Student: The target is a DUF3343 domain-containing protein from an Oscillospiraceae bacterium: MQRYCFTFRSITSAMQAQTLLKQAGIPAALMRTPSELRTHGCGYCLSVGEKSYFASESILMQGEKRYQKSYQRTEHGSWQEVEA

The starting minibinder is: SEVERIRKKVKALEELVAGATEENLEEVLEKALDMAREVMRDFRRLKAKLKREGASSEEKRALKRLQKYIYRISMRVLRIEFRVERLEERRRRQ

Folding the sequences together gives this model.
């Protein structure tokens, strides 16, 4: 079950991030950012499972700007920004 | 310092993970993920604070070292996650 997503401004950045996660063994689904989460040009996202979030965040944070924001899916099916 | 405070939490997480056995693997993973959420929250807040206030060269180096430590421990937690997943798969196939 995919409980988190990371947003990106470009598909290239999202694909690069997906490759990094795949190299660590973390499956991540590349998709269009849900409409309620779209902001200034962040049209792509990678979704990951709850157990993989910590490692995913750590991997993607190693660059200056691997992703724009991350979100957690609530029990009601909506998305809440992970506190920064 | 805030870096030192967070580093102590990462060290506690490292010690928890180091105590993993086949018998307690699932319990260790659950606790590790709870601790990891706290570590990452603190780390994000520190990065945001230093971005707003500006960071000295020393602070930047300390932040980078802390990030590398967090990354190393996150990979150990991930390996435990994979071990738990394989145990669950074996149980379903029996």
């Amino acid at each position: 079950m995919q409980r988190y997503c990371f947003t990106f401004r470009s598909i290239t950045s999202a694909m690069q991030a997906q490759t990094l996660l795949k190299q660590a063994g973390i499956p991540a689904a590349l998709m269009r950012t849900p409409s309620e989460l779209r902001t200034h040009g962040c049209g792509y996202c990678l979704s990951v499972g709850e157990k993989s979030y910590f490692a995913s965040e750590s991997i993607l944070m190693q660059g200056e700007k691997r992703y724009q924001k991350s979100y957690q899916r609530t029990e009601h099916g909506s998305w809440q920004e992970v506190e920064a | 310092s805030e870096v030192e405070r967070i580093r102590k939490k990462v060290k506690a997480l490292e010690e928890l993970v180091a105590g993993a056995t086949e018998e307690n693997l699932e319990e260790v993973l659950e606790k590790a993920l709870d601790m990891a959420r706290e570590v990452m929250r603190d780390f994000r807040r520190l990065k945001a604070k230093l971005k707003r206030e500006g960071a000295s060269s020393e602070e930047k180096r300390a932040l980078k070292r802390l990030q590398k430590y967090i990354y190393r421990i996150s990979m150990r937690v991930l390996r435990i996650e994979f071990r738990v997943e394989r145990l669950e798969e074996r149980r379903r196939r029996q």

Where do they meet?

Tutor: The complexes are computer models, so every contact and binding outcome here is a prediction rather than a measurement. The site centres on a target helix running from K51 to Q62, which presents the nonpolar side chains of F54, I59 and M61. Target residues A24 to I26 and the target's C-terminal tail also take part. The binder covers this surface mainly with its second and third helices, while its first helix contributes L13.

Student: What does L33->Q do? In the binder's second helix, L33 rests against target K51.

Tutor: Predicted binding is reduced relative to the start, so leucine stays. Glutamine still lies against target K51, and the contacts alone don't explain the loss. Possibly leucine suits the hydrocarbon stem of that lysine better than a polar amide does.

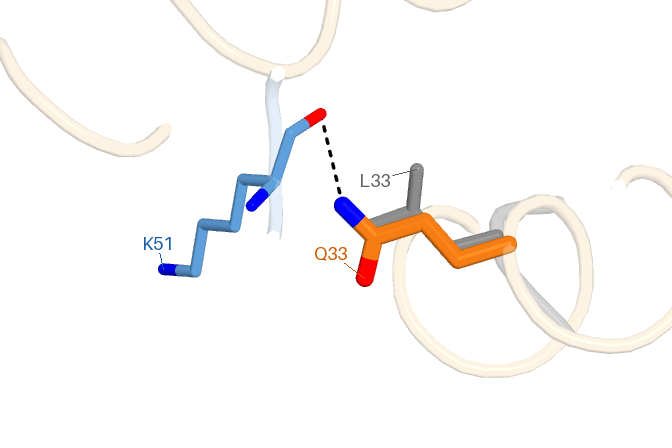
L33->Q beside target K51, with the old side chain in gray, the new one in orange and the target in blue. Only one of the repeated predictions is pictured each time, with dashes for its possible hydrogen bonds; the description keeps to bonds found in a majority of the models.

Student: Binder Y71, in the third helix, lies across target S58, I59 and Q62. What happens with Y71->S?

Tutor: Predicted binding is greatly reduced. The mutant cannot be placed reliably on the target, so its contacts are unknown. Serine is probably too small to cover the surface that the tyrosine ring spans.

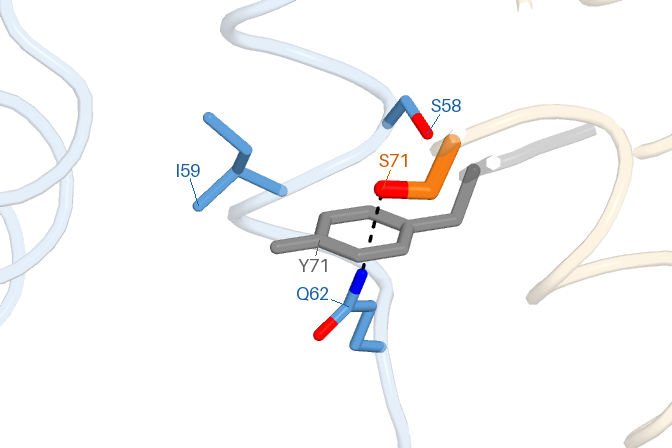
Y71->S with target S58, I59 and Q62.

Student: And A36->W? That alanine in the binder's second helix touches target F54.

Tutor: This mutation sharply reduces predicted binding and leaves no dependable model of the complex. The likely cause is crowding, since a bulky indole must fit where a methyl group already meets the target's ring.

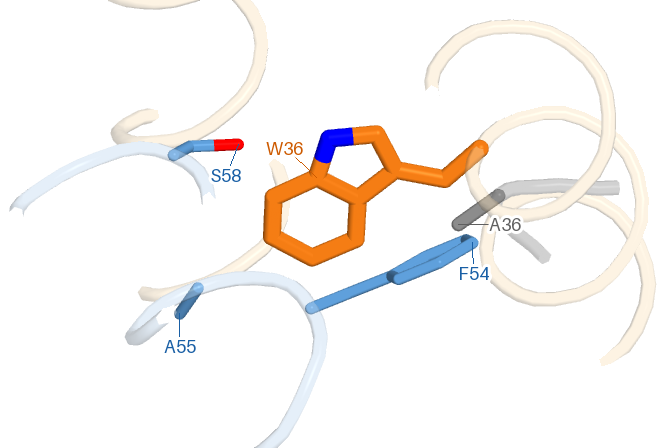
A36->W with target F54, A55 and S58.

Student: Binder I70 meets target F54 from the third helix. How does I70->N fare?

Tutor: Predicted binding is greatly reduced, and the binder's position becomes uncertain. Asparagine is close to isoleucine in size, but its amide needs hydrogen-bond partners, which a phenyl ring supplies poorly. That mismatch may account for the loss.

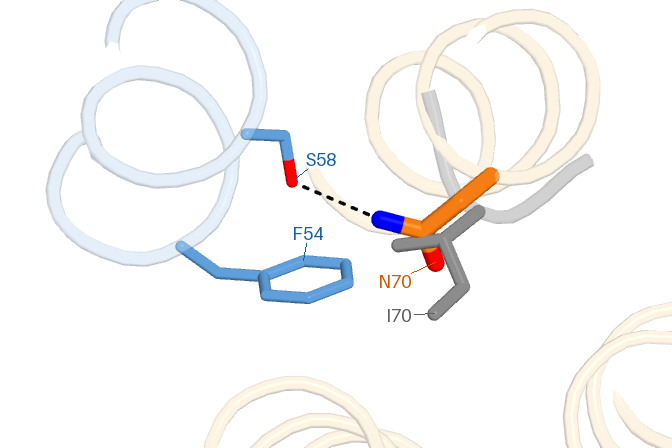
I70->N with target F54 and S58.

Student: What about A36->V, at the binder alanine next to target F54?

Tutor: There is a large reduction in predicted binding, with no trustworthy arrangement of the two chains. Valine is nonpolar and only modestly larger than alanine, which suggests that space here is very tight. Its branched shape is also less suited to a helix. The start remains the best design so far.

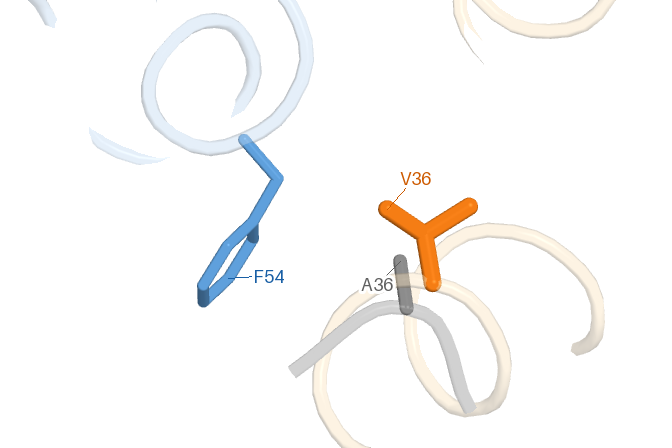
A36->V beside target F54.

Student: In the binder's third helix, F82 lies against G25 in a target loop. What does F82->L give?

Tutor: It reduces predicted binding and is not kept. Leucine only grazes target G25. Glycine leaves its backbone exposed, and a flat ring can probably reach and cover that backbone better than leucine's forked tip.

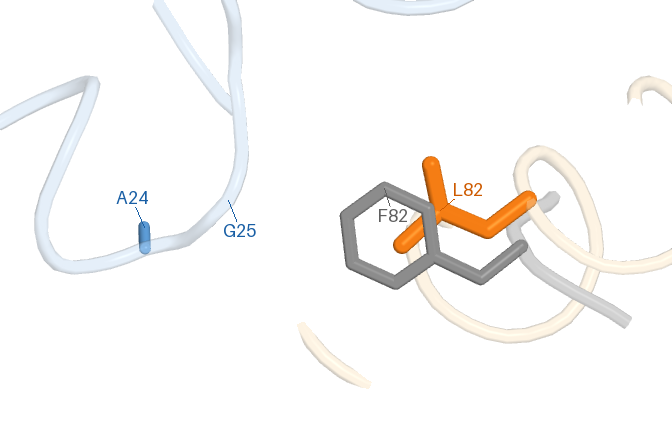
F82->L with target A24 and G25.

Student: How about A36->G, which removes the binder methyl group that touches target F54?

Tutor: Predicted binding is greatly improved, and this mutant becomes the best design so far. Glycine itself hardly contacts target F54, so the gain probably comes from making room, letting the ring settle among the surrounding binder side chains. That fits the losses with valine and tryptophan, and the benefit apparently outweighs glycine's usual cost to helix stability.

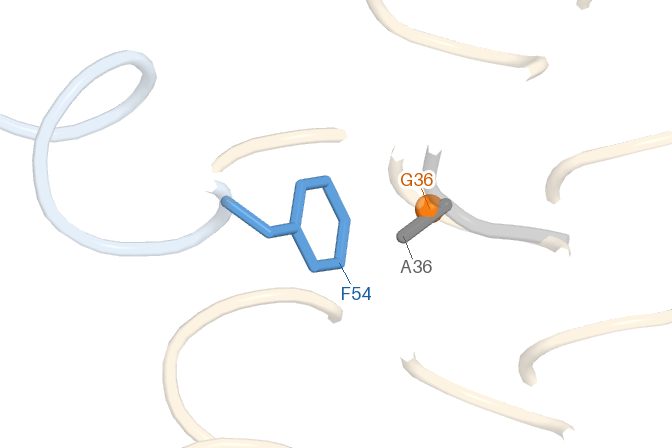
A36->G beside target F54.

Student: With G36 carried forward in the binder, what does F82->V do to the contact with target G25?

Tutor: Predicted binding is reduced compared with the best design so far. Valine makes no lasting contact with the target. As with leucine, the side chain seems too short to engage the loop, so phenylalanine stays.

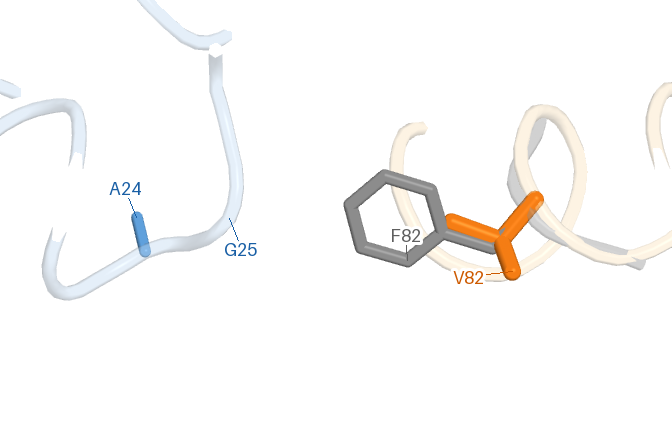
F82->V with target A24 and G25.

Student: Binder L29, in the second helix, just brushes target K51. What comes of L29->M?

Tutor: Predicted binding is essentially unchanged. Methionine settles against target K51, but the hydrogen bond between binder E81 and target S52 disappears. The two effects may offset each other, or both may be minor. Leucine is retained.

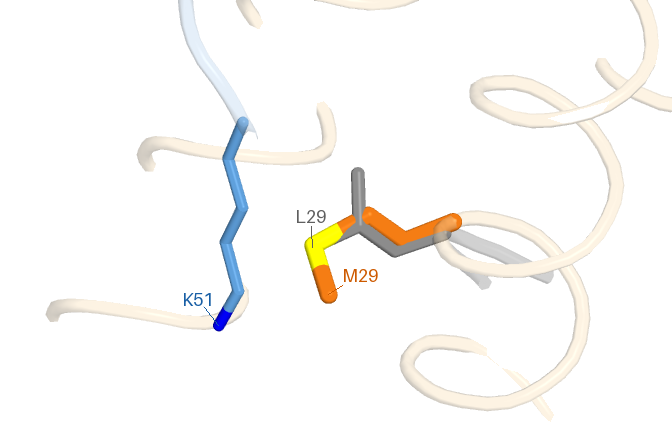
L29->M beside target K51.

Student: And F82->K, putting lysine in place of the binder ring that rests on target G25?

Tutor: That leaves predicted binding about the same, and it is not adopted. Lysine forms a hydrogen bond to the backbone of target G25. Taken with leucine and valine, this suggests that what matters is engaging the loop, whether through a broad ring or a long side chain with a donor at its tip.

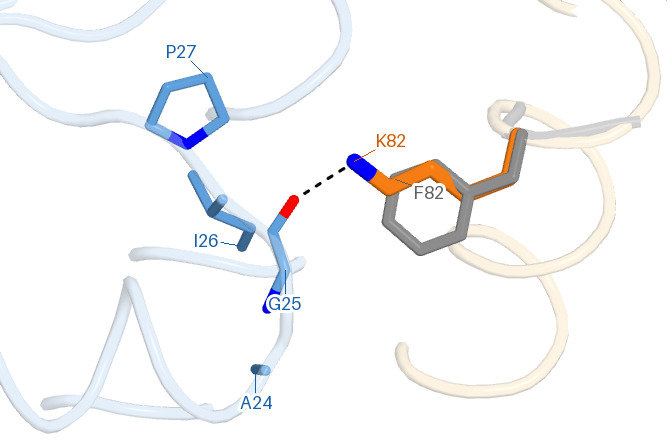
F82->K with target A24, G25, I26 and P27.

Student: R37, in the binder's second helix, has glancing contact with target Y4 and E50. What does R37->S change?

Tutor: There is no clear change in predicted binding. Serine has no persistent contact with the target, so the arginine probably contributes little, even with a glutamate nearby. The best design so far keeps its arginine.

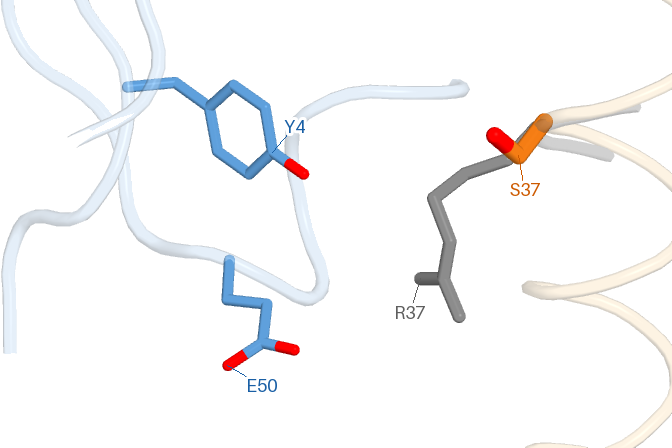
R37->S with target Y4 and E50.

Student: Binder S74 sits against target F54 from the third helix. What is the result of S74->V?

Tutor: Predicted binding holds roughly level, so serine stays. Valine touches target A55 and S58 as well as F54, and its neighbours shift. Binder L33 and R37 gain contact with target F54 while binder L13 and I70 lose it, and target S58 exchanges binder Y71 for binder M40. The packing appears to be redistributed without any net benefit.

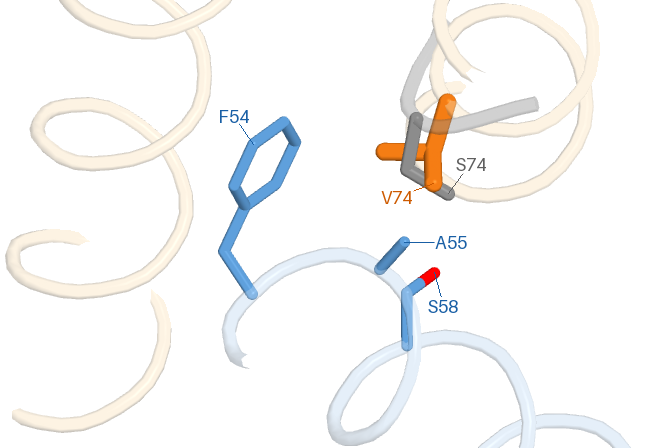
S74->V with target F54, A55 and S58.

Student: M40, in the binder's second helix, contacts target F54, E57 and M61. What about M40->E?

Tutor: Predicted binding is sharply reduced, and no reliable bound arrangement emerges. Glutamate would put a negative charge against nonpolar side chains and close to target E57, which is also negative. Charge burial and repulsion are both plausible causes.

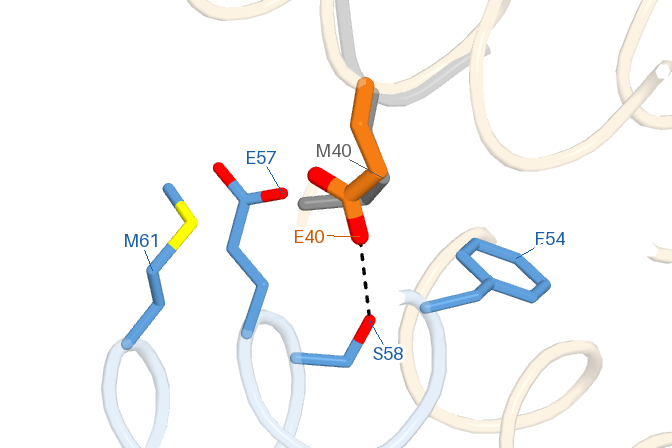
M40->E with target F54, E57, S58 and M61.

Student: Binder G36 is only in faint contact with target F54. How does G36->Y turn out?

Tutor: The mutant shows greatly reduced predicted binding and has no convincing placement on the target. Tyrosine presumably fills the space that target F54 needs. Glycine stays, ahead of alanine, with valine, tyrosine and tryptophan all strongly disfavored.

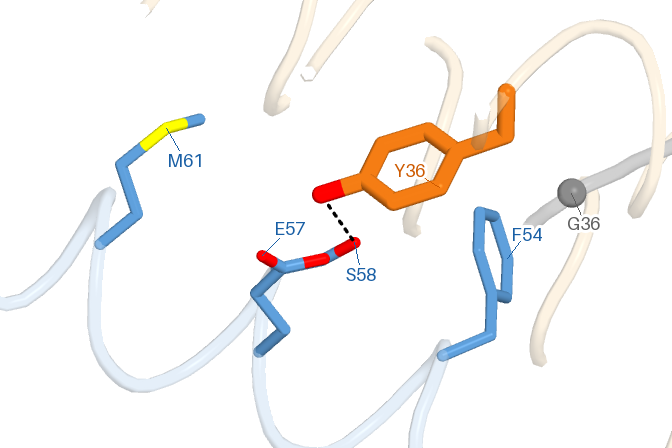
G36->Y with target F54, E57, S58 and M61.

Student: In the binder's third helix, E81 leans on target K51 and hydrogen-bonds to target S52. What does E81->L do?

Tutor: It improves predicted binding, so L81 joins G36 in the best design so far. Leucine keeps the contact with target K51 and gives up the hydrogen bond. An exposed hydrogen bond is often worth little because water competes for it. Leucine may also match the lysine's hydrocarbon stem better, and it is cheaper to remove from water than a carboxylate.

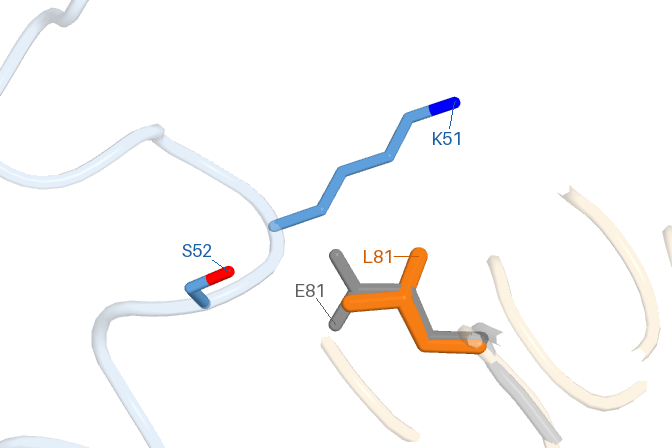
E81->L with target K51 and S52.

Student: Binder A20 lies in a loop and has no regular contact with the target. What happens with A20->V?

Tutor: Predicted binding is about unchanged from the best design so far, and alanine stays. Valine doesn't engage the target either, which is probably why the extra bulk makes little difference.

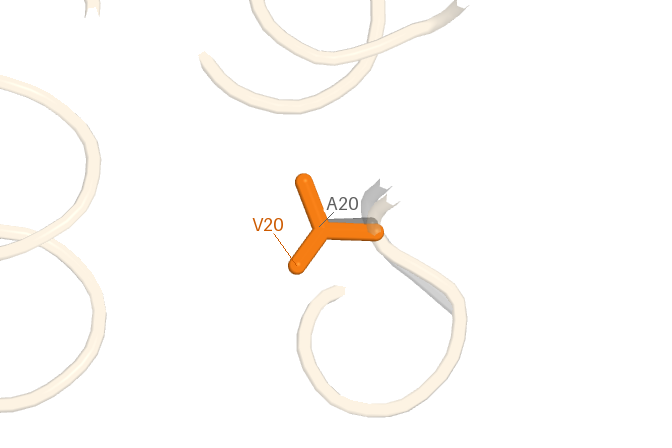
A20->V in the binder, with no target residue near enough to be drawn.

Student: K68, in the binder's third helix, skims target Q62. How does K68->R compare?

Tutor: Predicted binding stays much the same, and the mutation is not carried forward. Arginine also only skims target Q62. It preserves the positive charge at the rim of the site and seems to add nothing new.

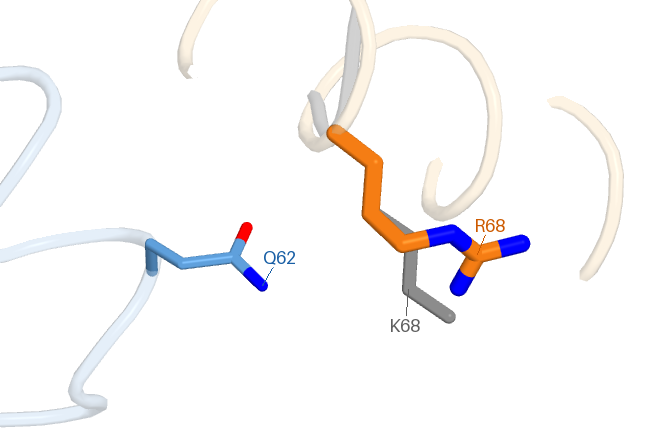
K68->R beside target Q62.

Student: And D34->E? That aspartate in the binder's second helix makes no sustained contact with the target.

Tutor: Predicted binding is effectively unchanged, so aspartate remains. Glutamate carries the same charge, and its extra length apparently brings no target partner within reach.

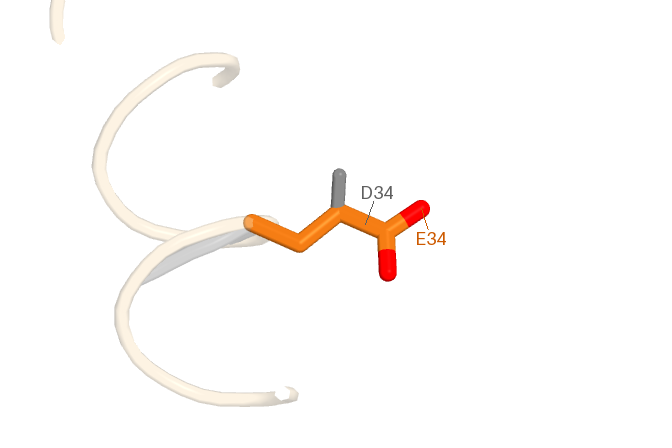
D34->E in the binder, with no target residue close enough to show.

Student: Which design is best overall?

Tutor: The one carrying A36->G and E81->L. Its predicted binding is greatly improved over the start, and its interface is modelled with confidence. Its sequence is: SEVERIRKKVKALEELVAGATEENLEEVLEKALDMGREVMRDFRRLKAKLKREGASSEEKRALKRLQKYIYRISMRVLRILFRVERLEERRRRQ

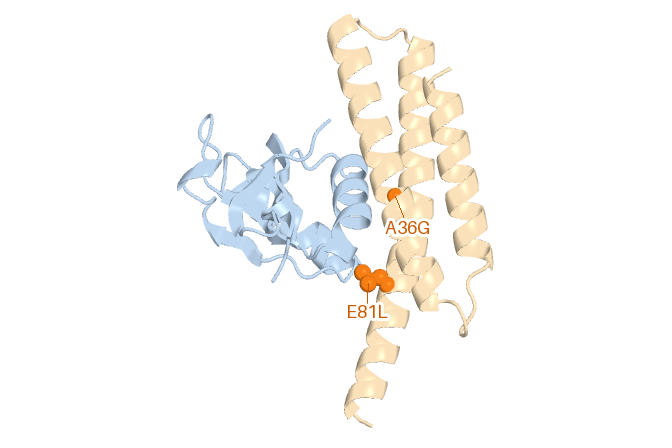
The whole final complex, with the target in pale blue, the binder in pale orange and the changes A36->G and E81->L as orange spheres.

Student: So what does this target want from a binder?

Tutor: Above all, the predictions favor a roomy, largely nonpolar pocket for target F54. Binder L13, M40, I70, S74 and V77 line it, and glycine at binder position 36 appears to leave space for the ring. Position 74 accepts serine or valine, while positions 40 and 70 do far better with their hydrophobic residues than with the polar replacements tried.

Further along the target helix, they favor a broad side chain such as binder Y71 over target S58, I59 and Q62. Beside target K51, leucine is preferred to glutamine at binder position 33 and to glutamate at 81. Binder position 82 does best when it reaches target G25, as phenylalanine and lysine do. The final model also has binder R44 in a salt bridge with target E57, and binder F43, Q67, M75 and L78 in contact with the target, though no mutant tests them.

The predictions argue against adding bulk at binder position 36, placing a negative charge at 40 or a polar group at 70, and shortening 71 or 82. Mutations at residues with little or no target contact mostly leave predicted binding unchanged, unless, as at 36, the empty space seems to be what the target needs.